# Editing a minibinder against a salmonid Reelin domain-containing protein

The target is a Reelin domain-containing protein from Salmoninae, possibly just one domain of it.

Target sequence: MLPGNSFHGSTGQSSSSPYTVTVNQTNYQPGDTIQVTLSGTFTYRGFLLEAHEEGQNKAVGTFSLGSGTGIVLVPCNGIAASGVSQSINQPRSSVTVTWTAPYSSSLGNIIVKSTFMQTSSVFWIAVPSMTVNRLSSIVNNNYSSYYNNYSSYYNNYCS

Starting binder: VIPKLDLKGKSEEERVIRMFQFADWLIDTGKLKDSEEILKEQGLTPKQRDNFIFNAAKVVAHR

Computed backbone of the complex, before any changes:
């Protein structure tokens, strides 16, 4: 019988991540495509990738996949294709997907984040990319909080 | 009462979503430690159970 926790190490690792989220450009405009690479010095056997506006917990934008198997698009916060998940437990050392910035006049800077699973009990939560800055820094940041309130009620597995 | 984890005939995306939802249920009901037994009763193969554990761990990581 396992002492105290049915999944060993259910909390994320506090050590430095051996995995990196890399973007091919550090700025964007609405509609831009950005390549996102999940890499590391060790293999990983699982990941959950999403993009967030800096300082927010809501997934934004959409992903598209290249070729390959065992990777799927998932909805986060009620937004189709807003997350990427490894569906099959197999070792990987590099995955590249494409993120597309939404056509939004109010969206600010973006950070692309991924959780990496080395094993089912050894994982690093929300490993961030470099900030992807919104070109046109004079963007109106006036947004309604009620856009954010309803997405969590549809989806519990993405923030 | 244990909900049905129905993966037959579903797309890969839908199977992942259903596994996430089932993992949420196991956590919410305190049954995560019993998951091996529960998944066998759901009719999952050993490979499907292994895939479930990795998907469930992602849900645990985000809770």
């Amino acid at each position: 019988m396992l002492p105290g926790n049915s999944f060993h190490g259910s909390t994320g690792q506090s050590s430095s991540s051996p995995y990196t989220v890399t973007v091919n450009q550090t700025n964007y405009q609405p509609g831009d495509t950005i390549q996102v690479t999940l890499s590391g010095t060790f293999t990983y056997r699982g990941f959950l990738l999403e993009a967030h506006e800096e300082g927010q917990n809501k997934a934004v934008g959409t992903f598209s996949l290249g070729s390959g198997t065992g990777i799927v698009l998932v909805p986060c916060n009620g937004i189709a294709a807003s997350g990427v998940s490894q569906s099959i437990n197999q070792p990987r050392s590099s995955v590249t997907v494409t993120w597309t910035a939404p056509y939004s006049s109010s969206l600010g800077n973006i950070i692309v984040k991924s959780t990496f699973m080395q094993t089912s009990s050894v994982f690093w939560i929300a490993v961030p990319s470099m900030t992807v800055n919104r070109l046109s820094s004079i963007v109106n940041n006036n947004y309604s909080s009620y856009y954010n309130n309803y997405s969590s009620y549809y989806n519990n597995y993405c923030s | 009462v244990i909900p049905k984890l129905d993966l037959k005939g579903k797309s890969e995306e839908e199977r992942v979503i259903r596994m996430f939802q089932f993992a949420d249920w196991l956590i919410d009901t305190g049954k995560l430690k019993d998951s091996e037994e529960i998944l066998k009763e759901q009719g999952l193969t050993p490979k499907q159970r292994d895939n479930f554990i990795f998907n469930a761990a992602k849900v645990v990581a985000h809770r």

Every structure and binding outcome here comes from a model, and none is measured.

## 1. E12F/D24E

With E12F/D24E, predicted binding suffers. In the binder's first helix, E12 rests against target V72 and hydrogen-bonds to target S87, while D24 only grazes target Y157. Phenylalanine cannot make that side-chain bond, which may be why the model finds no convincing placement for the variant. The starting binder stays.

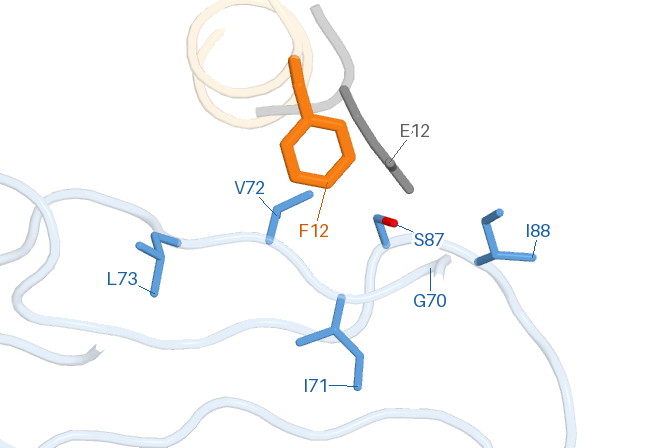
E12F overlaid on the earlier pose near target V72 and S87, with the old side chain gray, the new one orange and target residues blue. Each close-up shows one of several predicted models, with close polar atoms joined by dashes; the text follows the consensus of the predictions, so the two can differ.

## 2. E13G/H62W

In this model, E13G/H62W leaves binding about the same. In helix 3, binder W62 keeps the histidine's contact with target L48 and hydrogen bond to T115, and reaches further, including to E50, H52 and K113. But binder G13 loses target L73, and hydrogen bonds to target S87 and N89 disappear. Gains and losses may cancel, and neither edit is kept.

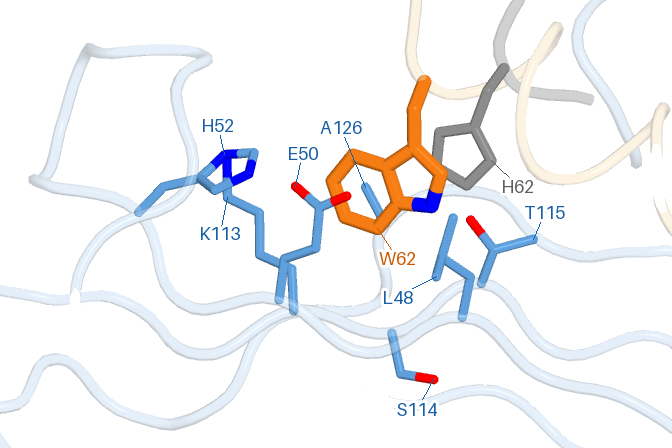
H62W among target L48, E50, H52, K113 and T115.

## 3. V16I/F20Y

Under V16I/F20Y, interaction with the target is predicted to be disfavored. Both sit in helix 1, where binder V16 nestles against target V72 and S87, and F20 meets target Y157. An extra carbon or hydroxyl could crowd these spots, but the variant's position is too uncertain to tell.

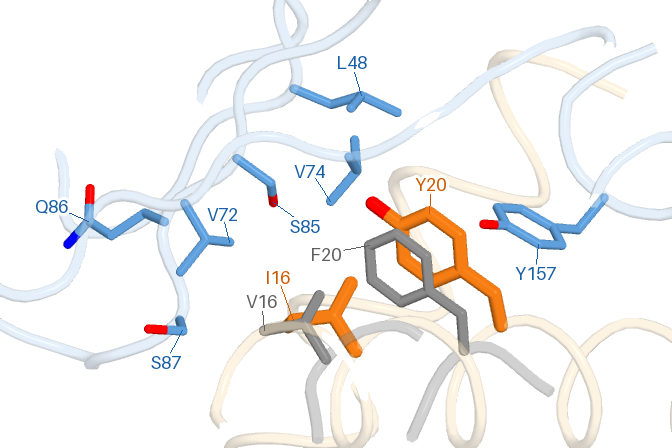
V16I/F20Y beside target V72, S87 and Y157.

## 4. F54E/A56L

In this binder, F54E/A56L reduces predicted binding, and no reliable complex emerges. Binder F54, in helix 3, lies among target R45, N89, M117, T119 and S120, while A56 touches target F7. Glutamate replaces a broad, nonpolar ring with a charge that is costly to bury, a plausible cause, though the larger leucine could also contribute.

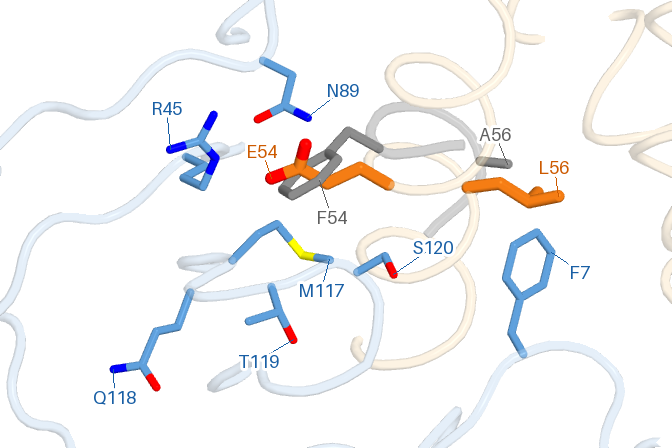
F54E/A56L overlaid on the earlier pose near target F7, R45, N89 and M117.

## 5. E12Q/V16I

For E12Q/V16I, predicted binding suffers. Both original side chains contact target V72 and S87, and the model cannot settle the variant there. Glutamine can still hydrogen-bond but drops the charge, and isoleucine adds bulk. V16I has now appeared in two setbacks, though never alone.

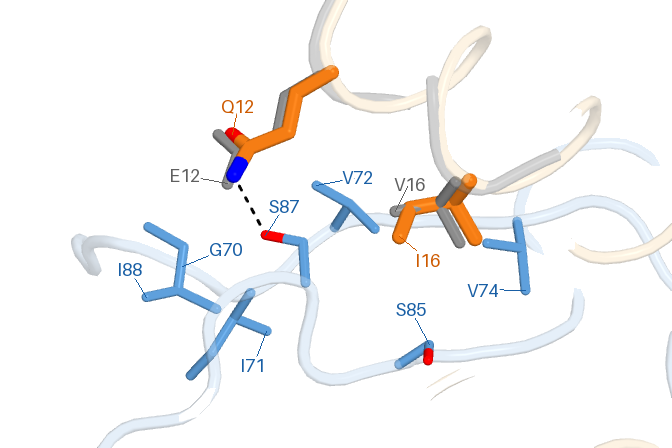
E12Q/V16I beside target V72, S87 and I88.

## 6. A57F/A61V

In this model, A57F/A61V appears to leave binding no better or worse. On helix 3, binder F57 keeps target M117 and trades S120 for F123. Binder V61 keeps target F123 but loses I125, and binder H62 loses target L48. This hydrophobic patch seems to accept larger nonpolar groups without rewarding them, so the alanines stay.

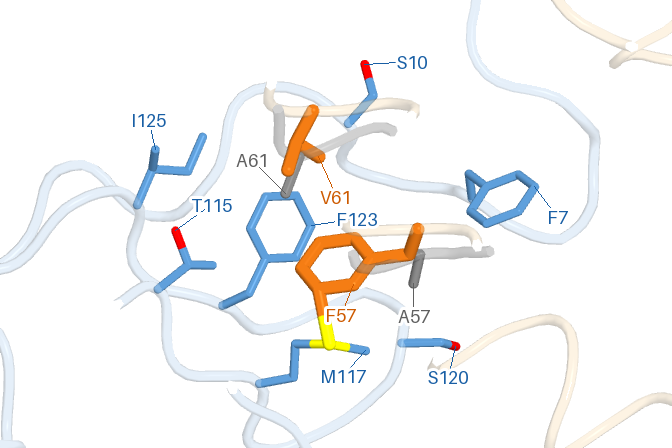
A57F/A61V near target M117, S120, F123 and I125.

## 7. F20M/I53T

Under F20M/I53T, the model favors interaction with the target. Binder M20 touches target Y157 as the phenylalanine did. In helix 3, binder I53 only brushed target F7 and S120, whereas T53 settles against S120. Binder E13 also gains target V72, and binder K58 gains contact with target Q86.

A small polar threonine may suit the neighboring serine, and flexible methionine may ease the fit, but their effects cannot be separated here. This becomes the best design so far, and both edits carry forward.

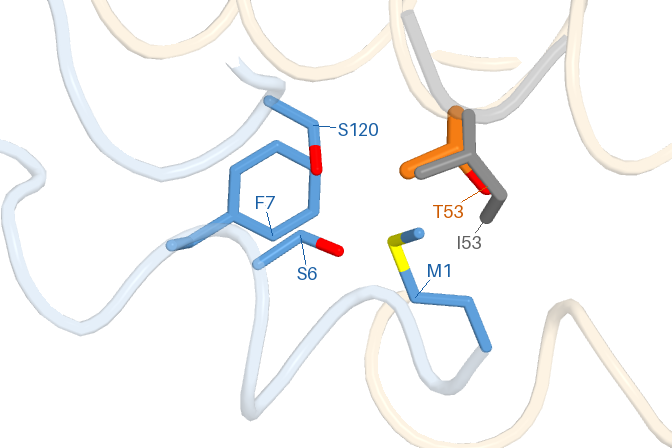
I53T near target F7 and S120.

## 8. F54I/A56F

In this binder, F54I/A56F sharply reduces predicted binding, leaving no trustworthy pose. Isoleucine is hydrophobic, but its branched shape may not cover the surface between target R45 and M117 as a flat ring does. The bulky binder F56 could also crowd target F7.

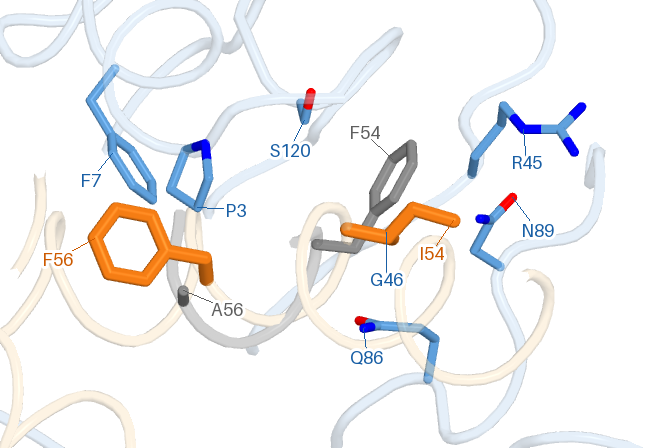
F54I/A56F overlaid on the earlier pose near target F7, R45, N89 and S120.

## 9. E36V/F54Q

With E36V/F54Q, predicted binding suffers badly, and the placement is again uncertain. Binder E36, in helix 2, has no lasting target contact, so suspicion falls on losing F54. Charged, branched and neutral polar replacements have all accompanied setbacks, suggesting that the ring matters, although each came with another edit.

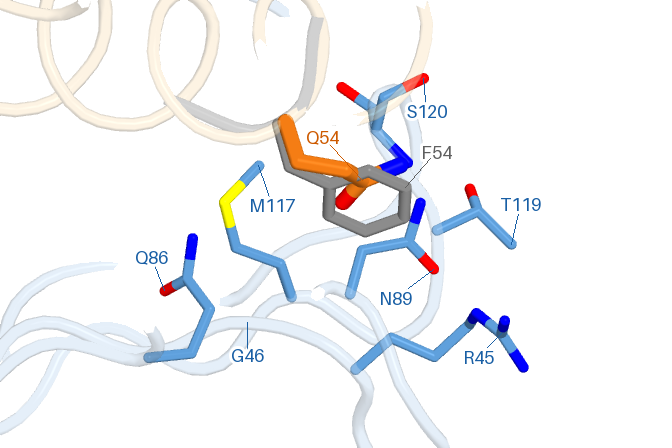
F54Q overlaid on the earlier pose among target R45, N89, M117 and T119.

## 10. N51F/A57H

In this model, N51F/A57H leaves the binder far worse at binding, with no dependable pose. Binder N51, in helix 3, hydrogen-bonds to the backbone of target N89, which a phenylalanine side chain cannot do. Binder A57 touches target M117. A ring was tolerated at 57 in design 6, so the lost bond or histidine's polarity seems likelier than size at 57.

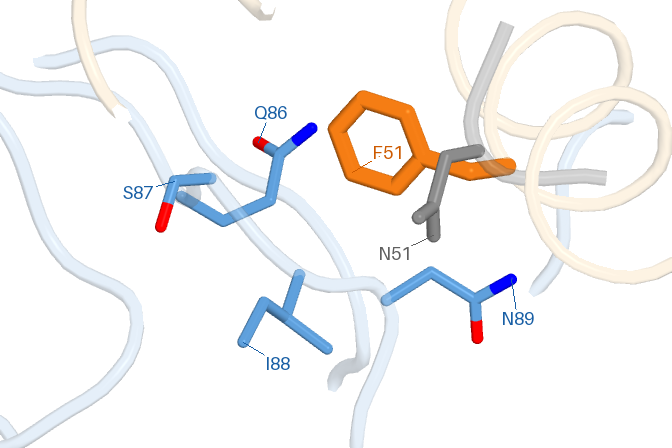
N51F overlaid on the earlier pose near target I88 and N89.

## 11. E12Q/D24I

Under E12Q/D24I, interaction is predicted to be disfavored, and the model cannot place the binder with any assurance. Binder E12 had bonded to target S87, while D24 scarcely reached target Y157. Both edits remove a negative charge from helix 1, but the contacts do not reveal which matters.

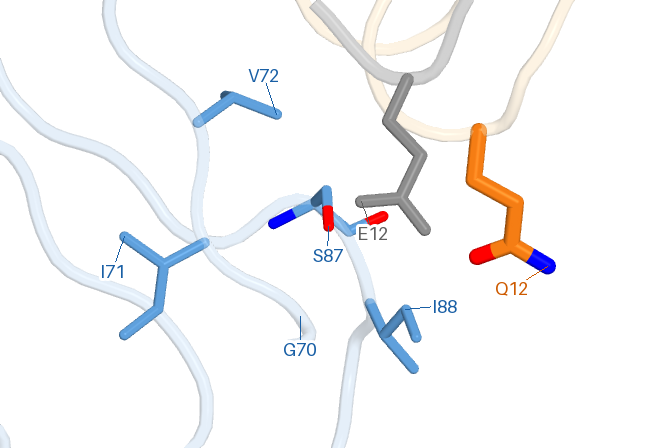
E12Q beside target V72, S87 and I88.

## 12. E13L/D24L

In this binder, E13L/D24L greatly reduces predicted binding. Binder E13 leans on target V72, seemingly a good neighbor for leucine, yet no credible complex forms. The old contacts do not explain this. Perhaps the binder tolerates greasy replacements for these helix 1 acids poorly.

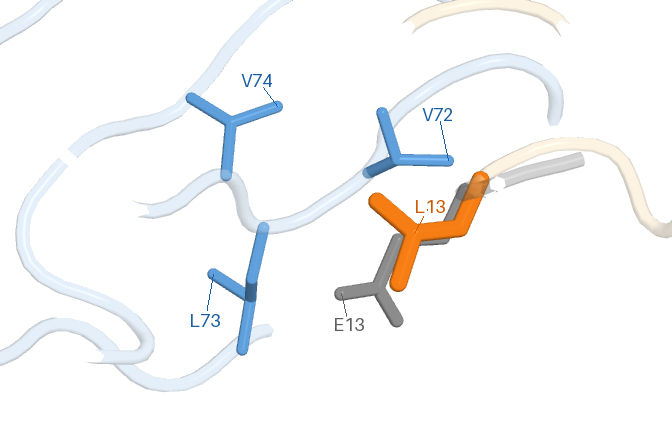
E13L near target V72, L73 and V74.

## 13. N51L/K58Y

For N51L/K58Y, predicted binding suffers heavily, with no clear pose. Leucine gives up binder N51's bond to the target N89 backbone. Binder K58, in helix 3, lies along target F47, L48 and M117 and hydrogen-bonds to S85 and Q86. A rigid tyrosine may fit badly where that flexible chain runs, so either edit could be responsible.

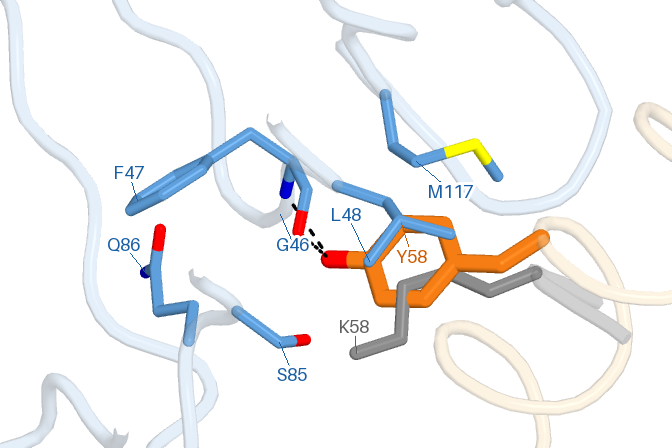
K58Y among target F47, L48, S85, Q86 and M117.

## 14. E12Q/A56K

In this model, E12Q/A56K appears to leave the binder worse at binding. Binder Q12 keeps the hydrogen bond to target S87. Binder K56 touches target H8 where alanine touched F7, and binder K58 loses its close fit against target Q86. Every design with E12Q has fared worse, hinting that the charge matters beyond the bond, though the edit is never isolated.

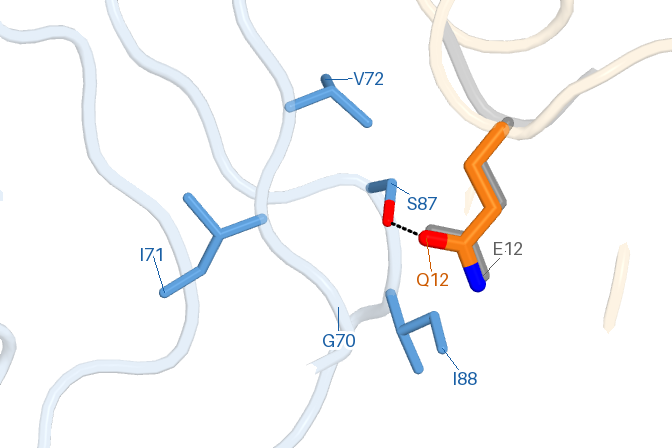
E12Q near target V72, S87 and I88.

## 15. K47E/K58M

Under K47E/K58M, the model strongly favors interaction with the target. Binder M58 gives up lysine's hydrogen bonds to target S85 and Q86, keeps F47, L48 and M117, and adds T115. The pose shifts: binder D50 closes on target N89 and binder N51 on target I88. Binder N55 loses a bond to target Q86, and binder A61 loses target I125.

Methionine is slender and flexible like lysine, but brings no charge into this largely hydrophobic site, which probably suits it better. Binder position 47, also in helix 3, has no persistent target contact before or after, yet its charge reversal could contribute. Both edits carry forward in the new best design so far.

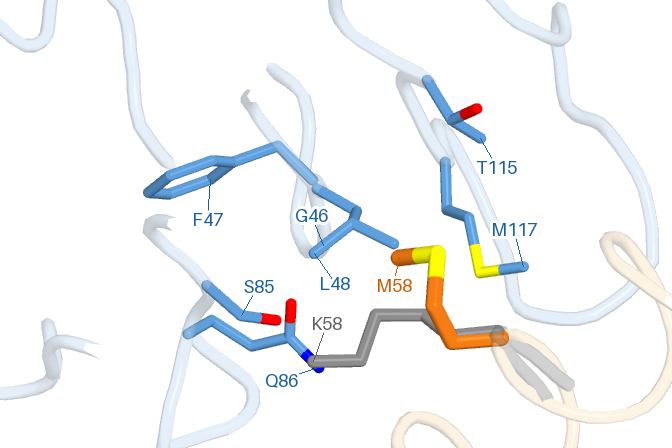
K58M among target F47, L48, T115 and M117.

## 16. E36D/T53I

In this binder, E36D/T53I does not appreciably alter predicted binding. Binder position 36 still has no stable target contact, and position 53 only skims target S120 as either residue. Restoring isoleucine costs little, suggesting that threonine is not essential in this pose. Neither edit is kept.

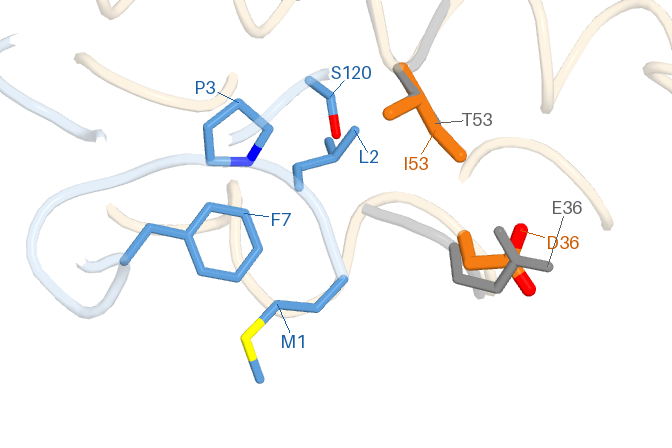
E36D/T53I, with target M1, F7 and S120 drawn.

## 17. I17Q/N55T

With I17Q/N55T, predicted binding is essentially unaffected. In helix 1, binder Q17 rests on target P75 as isoleucine did. In helix 3, binder T55, like the asparagine, hardly reaches target Q86. Binder E13 loses target L73. Both edited positions look fairly permissive, and the edits are not carried forward.

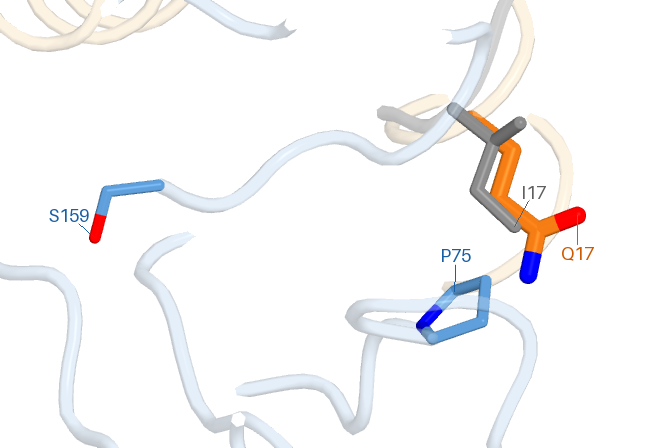
I17Q near target P75 and S159.

## What the predictions favor

The best design overall is design 15, carrying F20M/K47E/I53T/K58M. It is predicted to bind far better than the starting binder, with a confidently modelled interface.

Final binder: VIPKLDLKGKSEEERVIRMMQFADWLIDTGKLKDSEEILKEQGLTPEQRDNFTFNAAMVVAHR

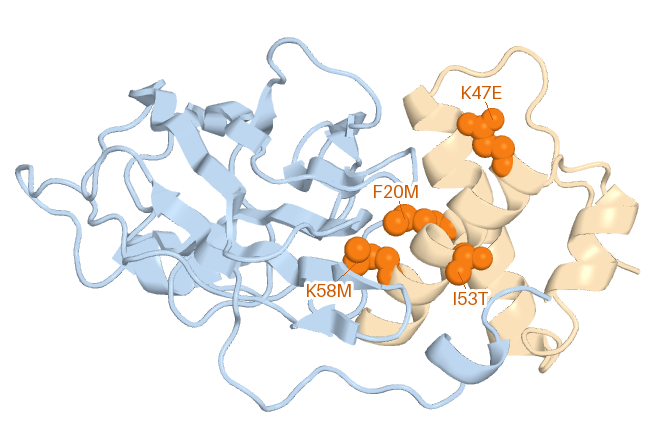
The final complex, with the target pale blue, the binder pale orange and side chains changed from the start shown as orange spheres.

Because edits came in pairs, these preferences are inferences. On binder helix 3, the predictions favor an aromatic ring at 54, against target R45, N89 and M117, and a flexible, nonpolar methionine at 58, against target F47, L48, T115 and M117. Small alanines suffice at binder 57 and 61, facing target M117 and F123. Around that core, they favor hydrogen-bonding groups: binder D50 and N51 for target N89, and binder H62, or tryptophan, for target T115.

On helix 1, they favor glutamate at 12 and a compact valine at 16, both against target V72 and S87. Binder E13 and I17 extend the interface to target L73 and P75.

The changes to avoid are those that accompany predicted losses: removing the ring at binder 54, making 51 hydrophobic, enlarging 16 or 56, neutralizing 12, putting tyrosine at 58, or replacing D24.